Biochemist: The target is a bacterial DUF2799 domain-containing protein, or possibly one domain of it: MRKQKHSIVMGLSLIAFCGIAHAGDWQNSWSSEKGSAAQRCAKTFDNYQLQAVCMDNEKDGYHTMQGNFGLPISVAAKAKSRCARTFDQFQLQAVCMQNEKDGYDKMQNY

The starting binder is a nanobody, numbered sequentially rather than by an antibody scheme: QVQLVETGGGLVQAGGSLRLSCVASGGISNIYFMGWFRQAPGKERDFVAGIFWFKGGPYYQDSVKGRFTISRDNAKNTVYLQMNSLKPEDTAVYYCKAVILDPELPGRTYDVWGRGTLVTVSS

Here is the predicted structure of the unmutated complex.
């Protein structure tokens, strides 16, 4: 009764991509990113109230990621790349960036 | 492995108060969310109150706003649920849930549930 065929891997590869939420990419528009953010929130929380809170946090994180956190532009760009590789969620990328800013400031004062 | 232990449940008269505690142990630096859910007999498990660990602000189901207060102790990786003005419809098993960030796979999370603590509110 194995309905799974070897060809499902080949014939369903595009469907698998469509069904998988990707990491938040702060360089894209919010309109292009909000669908994947919603998928991440829905995988994390099964009730709509928490999904909505999760999405509010993602939207706030996305907009925070548009700034440079008070860092020089090249420093911010490198830190954003590291934070985006570390966390899929925009909220956590923004937290990661605040920590990078705090660390950068501390290193400037040694 | 993260483990959750709930305490503080019991029997209380309507109008009374209880304080629930949930202590997380293990991979504690990776907590994304901690909160409380409840399940009354014959019903689905329903959200009560929660905290996104890095965002802070508490969130409540509408039916408990103004009566329940969630708080946390960052040093102890603990969340508390202060339940005031309890009603018979608050009777349920209360479960603590944590959503944990996987330290090895960026962006991956997994759920941990406590065993639950029974709250009975008599009329």
């Amino acid at each position: 009764m194995r309905k799974q065929k070897h060809s499902i891997v080949m014939g369903l590869s595009l469907i698998a991509f469509c069904g998988i939420a990707h990491a938040g990419d702060w360089q894209n528009s919010w309109s292009s990113e909000k669908g994947s953010a919603a998928q991440r929130c829905a995988k994390t929380f099964d009730n709509y109230q928490l999904q909505a809170v999760c999405m509010d946090n993602e939207k706030d994180g996305y907009h925070t990621m548009q700034g440079n956190f008070g860092l020089p532009i090249s420093v911010a760009a490198k830190a954003k790349s590291r934070c985006a590789r570390t966390f899929d969620q925009f909220q956590l990328q923004a937290v990661c960036m605040q920590n990078e800013k705090d660390g950068y400031d501390k290193m400037q004062n040694y | 492995q993260v483990q959750l232990v709930e305490t503080g449940g019991g029997l209380v008269q309507a109008g009374g108060s209880l304080r629930l505690s949930c202590v997380a142990s293990g991979g504690i630096s990776n907590i994304y969310f901690m909160g409380w859910f409840r399940q009354a007999p014959g019903k689905e498990r329903d959200f009560v109150a929660g905290i996104f660990w890095f965002k802070g602000g508490p969130y409540y189901q509408d039916s408990v706003k103004g009566r329940f207060t969630i708080s946390r102790d960052n040093a102890k990786n603990t969340v508390y649920l202060q339940m005031n003005s309890l009603k018979p419809e608050d009777t349920a098993v209360y479960y603590c849930k944590a959503v944990i960030l996987d330290p090895e796979l960026p962006g991956r999370t997994y759920d941990v549930w406590g065993r639950g603590t029974l709250v009975t509110v008599s009329s």

Where do they meet?

Structural biologist: On a mostly helical surface of the target. The nanobody's F33, F37, F47, F52 and Y59 cover a hydrophobic patch made of target F45, L50 and V53. Its Y32 and F54 lie against target L92, its K55 pairs with target D60, and CDR3 reaches the target's T44 and its loop around Q89. All structures and binding effects here are computed, and none has been tested by experiment.

Biochemist: What does F54Y do in CDR2?

Structural biologist: Predicted binding is essentially unchanged, so the starting design remains the current lead. Either ring rests against target L92 and V95, and the added hydroxyl finds no hydrogen-bond partner.

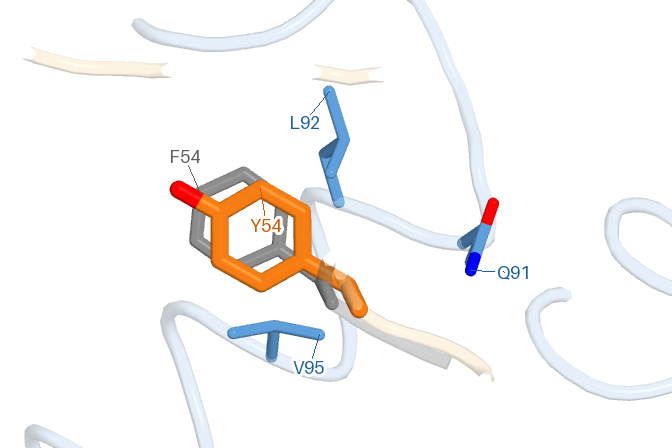
F54Y beside target Q91, L92 and V95, with the old side chain gray, the new one orange and target residues blue. Only one of the repeated predictions is pictured each time, with dashes for its possible hydrogen bonds; the description keeps to bonds found in a majority of the models.

Biochemist: And Y32S/F33Q in CDR1?

Structural biologist: That design comes out behind in the prediction and is dropped. Y32 touches target F45 and L92 and hydrogen-bonds to Q91, while F33 covers target F45 and L50. The variant cannot be placed reliably. Two polar replacements probably leave that greasy surface poorly covered, though their effects can't be separated.

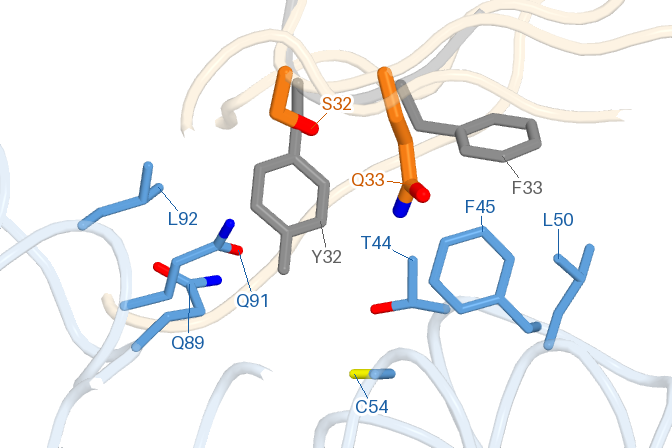
Y32S/F33Q laid onto the earlier design's pose, near target F45, L50, Q91 and L92.

Biochemist: How about F52Y/T109P?

Structural biologist: Predicted binding is weaker, so neither mutation stays. F52 sits against target F45 and V53, whereas T109 in CDR3 only grazes target T44 and Q89. The new pose is uncertain. A hydroxyl may suit the hydrophobic patch poorly, or proline may distort the loop.

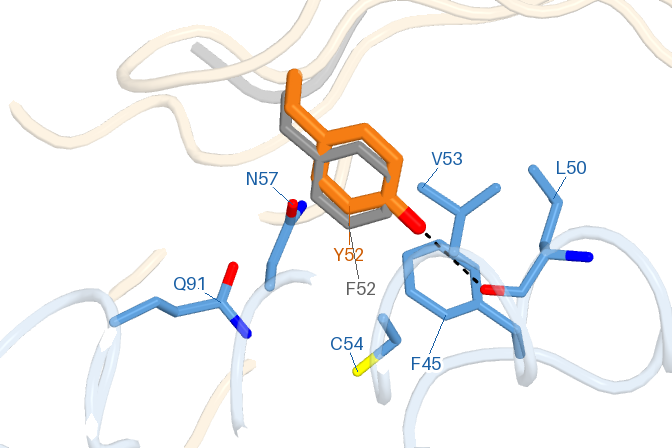
F52Y among target F45, L50, V53 and C54.

Biochemist: What happens with N30G/I31S?

Structural biologist: It is predicted to boost binding and becomes the current lead. Neither CDR1 position holds a steady contact, before or after. Elsewhere, Y32 gains contact with target Q89 and Q91, and F52 with target L50. Meanwhile F54 and L101 leave target L92, and G107 loses its backbone hydrogen bond to target Q89. Smaller residues may let the loop resettle, but these mixed changes don't clearly explain the gain.

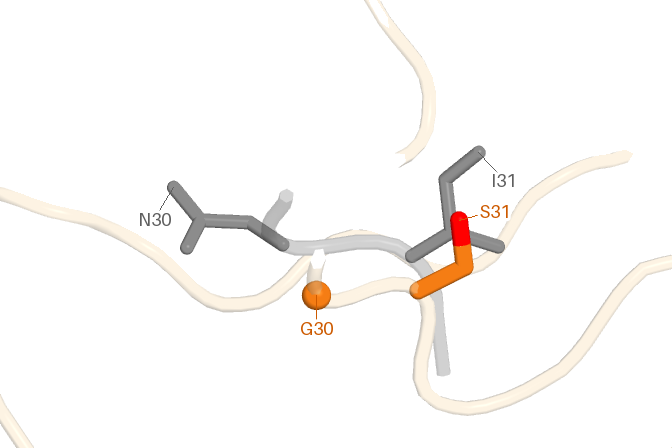
N30G/I31S, with no target residue close enough to be drawn.

Biochemist: What about K55R in CDR2?

Structural biologist: It is expected to hurt, and lysine stays. Both residues form a salt bridge with target D60, but lysine also lies against that residue, while arginine leans onto target N57. The broader guanidinium group may fit less well.

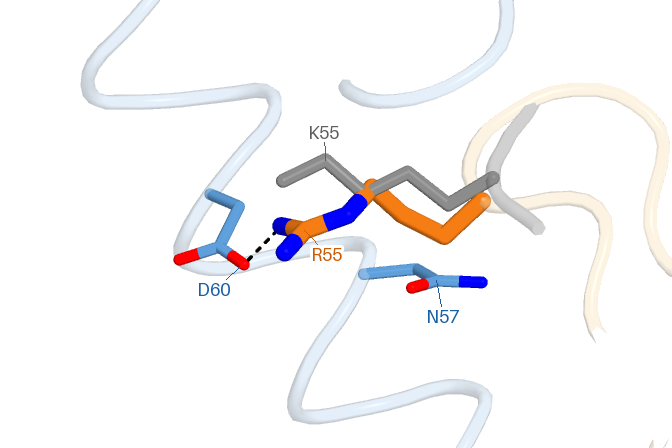
K55R next to target N57 and D60.

Biochemist: And W53A in the same loop?

Structural biologist: This design is superior by the score and takes over as the current lead. Tryptophan lies on target L92 and V95, which alanine hardly reaches. Lost contact alone can't explain a gain, so I suspect the bulky ring keeps its neighbors from seating well.

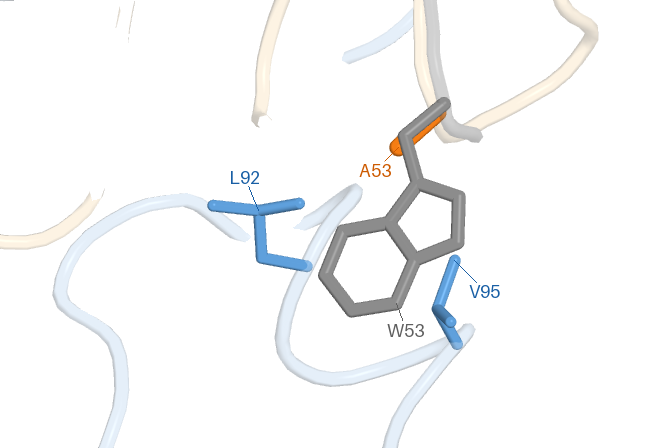
W53A facing target L92 and V95.

Biochemist: How does F54L/R108Y fare?

Structural biologist: Predicted binding is far weaker, and the pair is discarded. In the current lead, F54 nestles among target N57, D60, G61, Q91, A94 and V95, with a backbone hydrogen bond to N57. R108 in CDR3 forms a salt bridge with target D88. The variant has no dependable pose, and losing either the ring or the charge could be responsible.

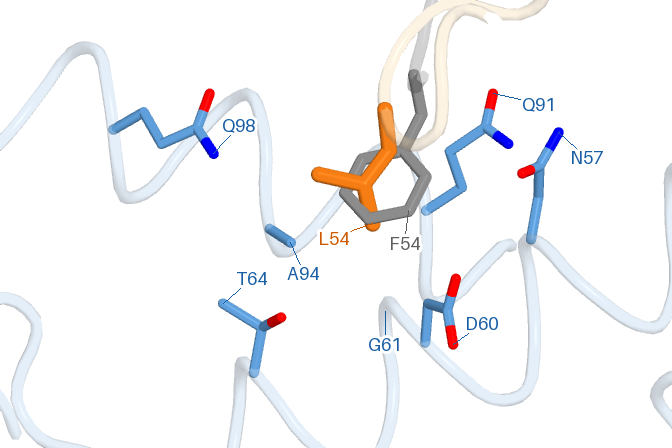
F54L surrounded by target N57, D60, G61, Q91 and A94.

Biochemist: What about V99N/D111E in CDR3?

Structural biologist: The prediction hardly moves, so the current lead stands. V99 rests on target T44, while asparagine only skims T44 and F45. Either acid at 111 just brushes target T44. These look like tolerant, peripheral positions.

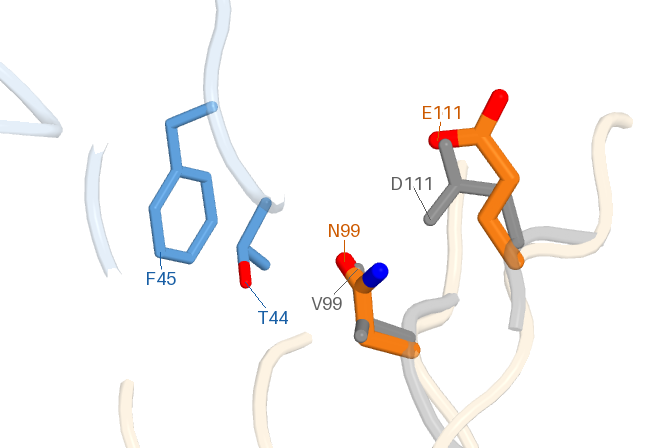
V99N/D111E near target T44 and F45.

Biochemist: What does Y32T do?

Structural biologist: It comes out far behind in the prediction and is set aside. Tyrosine spans target T44, F45, Q89, Q91 and L92 and hydrogen-bonds to Q91. Threonine keeps only L92. The binder's V99 picks up target F45, but that apparently can't compensate for such a short, polar replacement.

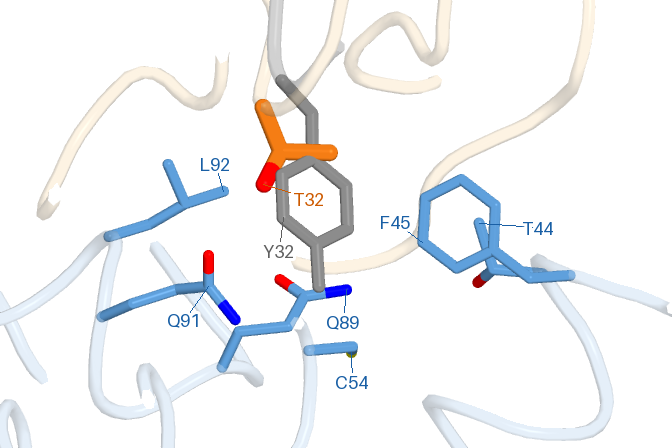
Y32T with target T44, F45, Q89, Q91 and L92.

Biochemist: And Y32H/F52L?

Structural biologist: It is predicted to diminish binding sharply, so we keep neither. Histidine touches target Q91 and L92 and hydrogen-bonds to Q89, but loses T44 and F45. Leucine at 52 keeps target F45 while giving up L50, V53 and C54, and framework F37 also loses target L50. Thinner coverage of the hydrophobic patch is a plausible cause, with neither mutation isolated.

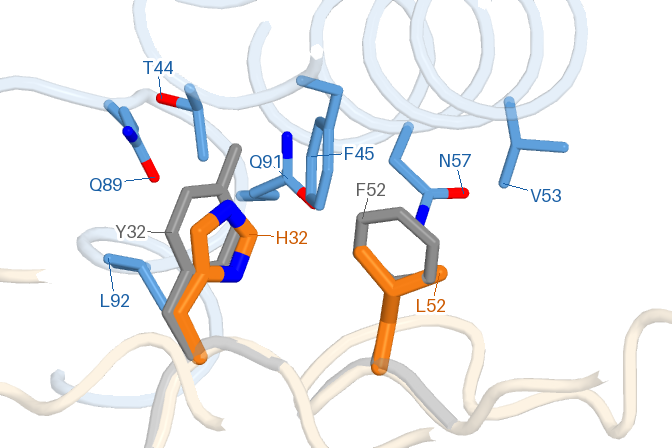
Y32H/F52L near target F45, V53, Q89, Q91 and L92.

Biochemist: What about Y32L?

Structural biologist: Predicted binding is stronger, making this the current lead. Leucine keeps target Q91 and L92, without tyrosine's other contacts or its hydrogen bond. The binder's V99 gains target F45, K55 gains a backbone hydrogen bond to target N57, and G107 shifts its backbone pairing from target T86 to D88. Given threonine's result, I infer that position 32 needs nonpolar bulk more than a hydrogen bond.

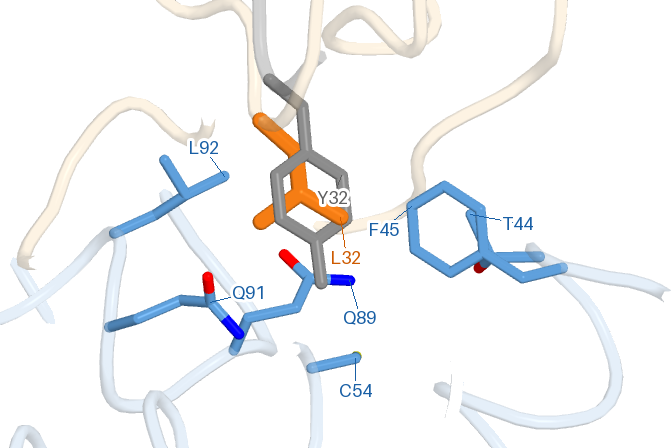
Y32L with target F45, Q89, Q91 and L92.

Biochemist: How does F54E do?

Structural biologist: It is far inferior by the score, and phenylalanine stays. The ring fills the space between target N57, D60, G61, Q91, A94 and V95, while the glutamate variant has no trustworthy pose. A partly buried negative charge beside target D60 is probably costly, as is losing the ring.

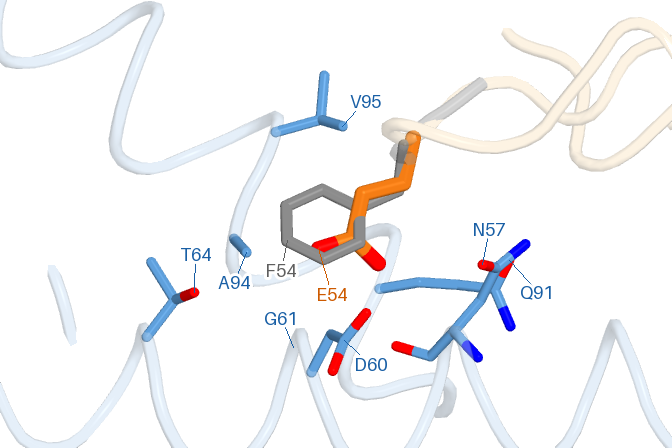
F54E among target N57, D60, G61, Q91, A94 and V95.

Biochemist: And T109V?

Structural biologist: That is expected to help, and it joins the current lead. Threonine only grazes target T44, Q89 and L92, whereas valine settles against Q89. Swapping a hydroxyl for a methyl preserves the shape and may better suit the carbon portion of that glutamine.

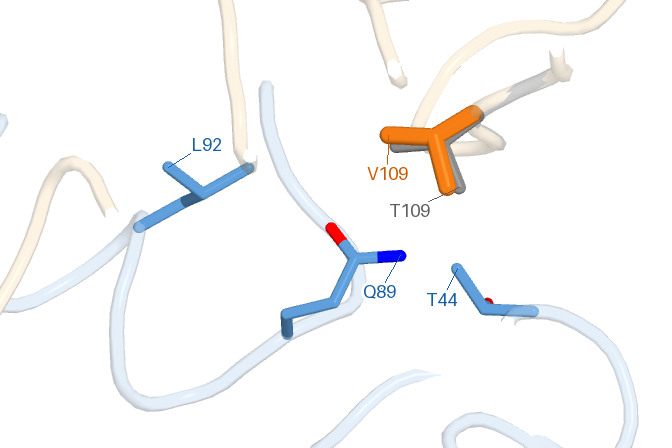
T109V beside target T44, Q89 and L92.

Biochemist: What comes of F54T/G107A?

Structural biologist: Predicted binding is much weaker, and both are dropped. F54 occupies its pocket between target N57 and V95, and G107 in CDR3 pairs backbone to backbone with target D88. The variant's placement is unreliable. Threonine may underfill the pocket, alanine may disturb the loop, or both.

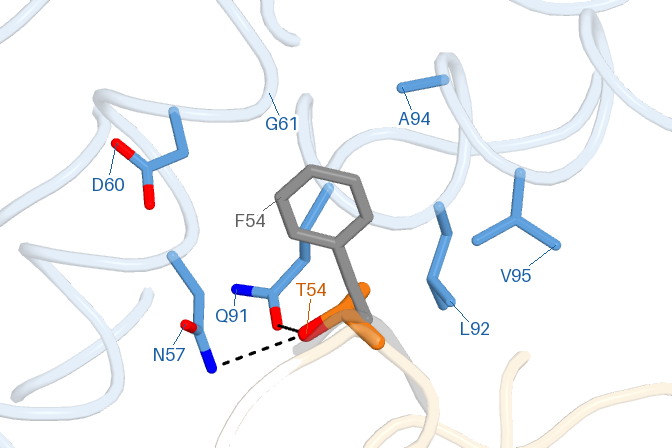
F54T with target N57, D60, G61, Q91, A94 and V95.

Biochemist: What about G107M?

Structural biologist: It comes out behind in the prediction, so glycine stays. The backbone hydrogen bond moves from target D88 to T86, and methionine adds no steady side-chain contact. Glycine's flexibility probably helps the two loops line up.

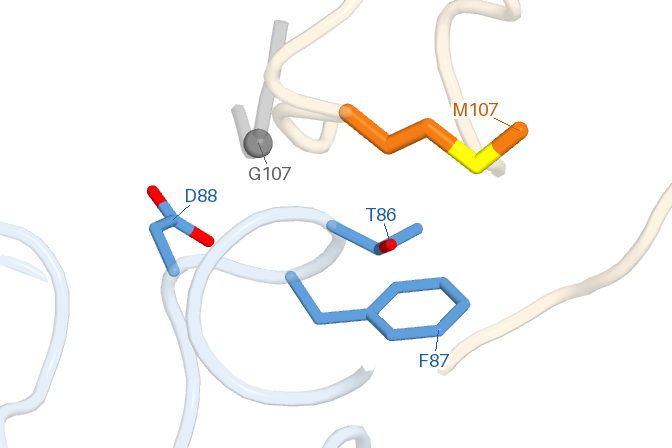
G107M along target T86, F87 and D88.

Biochemist: And R108Y by itself?

Structural biologist: It is expected to hurt badly and isn't kept. Arginine bridges to target D88, despite sitting near the like charge of target K43. Tyrosine loses that bridge and merely brushes target K3, Q4 and K5, while G107's pairing slips from target D88 to T86. This mutation could therefore account for the F54L/R108Y result, leaving F54L's own effect unknown.

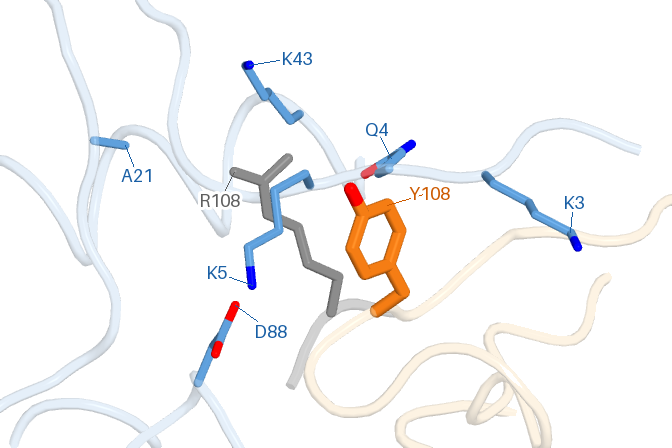
R108Y with target K3, Q4, K5, K43 and D88.

Biochemist: What does R108E do?

Structural biologist: Predicted binding is about level, so arginine remains. Glutamate reverses the arrangement, forming a salt bridge with target K43 while sitting near the like charge of D88. The binder's L32 also gains target F45 and Q89. Either charge apparently finds a partner here, which neutral tyrosine cannot.

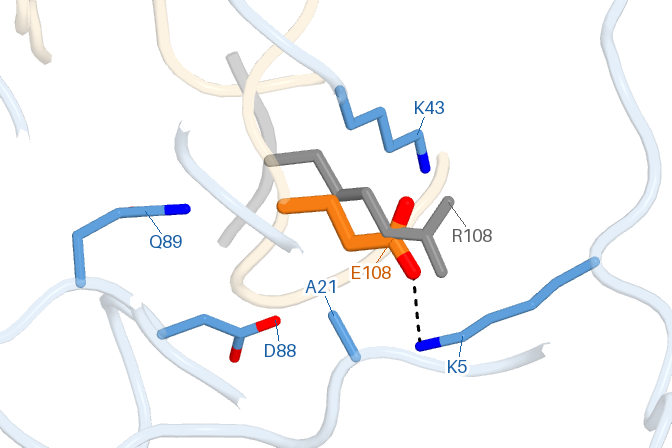
R108E with target K43, D88 and Q89.

Biochemist: How about F33V in CDR1?

Structural biologist: That design is far inferior by the score and is discarded. Phenylalanine covers target F45 and L50, and with valine the complex can't be modeled with confidence. Hydrophobicity alone seems insufficient, so the ring's reach and flat face probably matter.

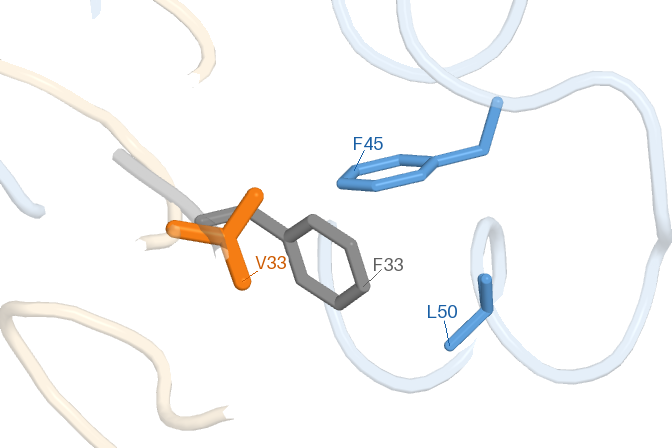
F33V opposite target F45 and L50.

Biochemist: And F54Y/P58T?

Structural biologist: It comes out ahead in the prediction and becomes the current lead. Tyrosine keeps target N57, D60, G61 and Q91 but gives up A94 and V95. It adds hydrogen bonds to target D60 and T64 and to the backbone of D60 and G61. Neither residue at 58 makes steady contact. L32 gains target F45, while K55 lies less closely against target D60 but keeps the salt bridge.

F54Y makes no predicted difference in the starting design, where the ring faces target L92 and V95. Its new surroundings offer polar partners, which may explain the gain, although P58T could contribute by reshaping the loop.

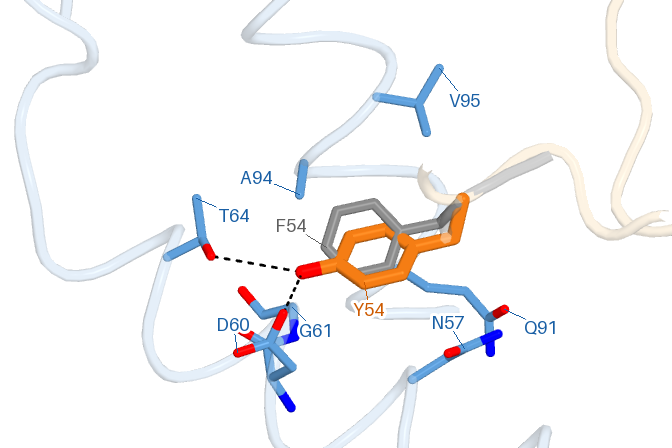
F54Y with target N57, D60, G61, T64 and Q91.

Biochemist: Which design is best overall?

Structural biologist: The one carrying N30G/I31S/Y32L/W53A/F54Y/P58T/T109V. Its predicted binding is far stronger than the starting design's, and its interface is modeled with confidence.

Its sequence is: QVQLVETGGGLVQAGGSLRLSCVASGGISGSLFMGWFRQAPGKERDFVAGIFAYKGGTYYQDSVKGRFTISRDNAKNTVYLQMNSLKPEDTAVYYCKAVILDPELPGRVYDVWGRGTLVTVSS

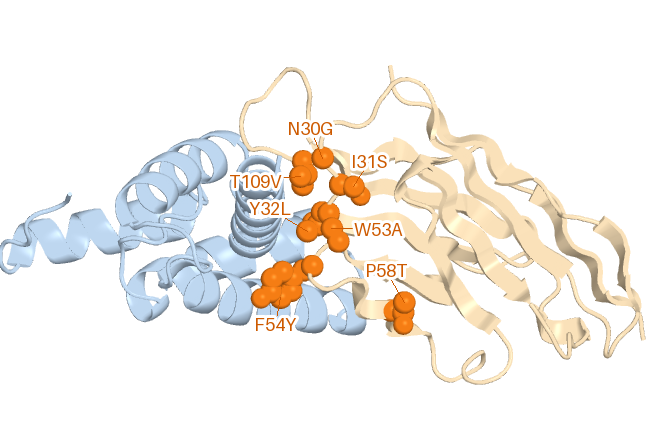
The whole final complex, with the target pale blue, the binder pale orange and side chains that differ from the start as orange spheres.

Biochemist: So what does this target want from a binder?

Structural biologist: The predictions favor aromatic cover over target F45, L50 and V53, supplied by the binder's F33 and F52 with F37, F47 and Y59 alongside. Against target Q91 and L92, they favor leucine at 32. In CDR2, they favor a small residue at 53, lysine at 55 for target D60, and an aromatic ring at 54, with tyrosine able to hydrogen-bond to target D60 and T64. In CDR3, they favor glycine at 107 for backbone pairing with target D88, either charge at 108 near target K43 and D88, and valine at 109 against target Q89.

They argue against shrinking F33 or putting threonine at 32, tryptophan at 53, glutamate at 54, arginine at 55, methionine at 107 or tyrosine at 108. Positions with no steady contact also deserve attention, since the glycine and serine pair at 30 and 31 improves predicted binding, apparently by influencing how the neighboring residues sit.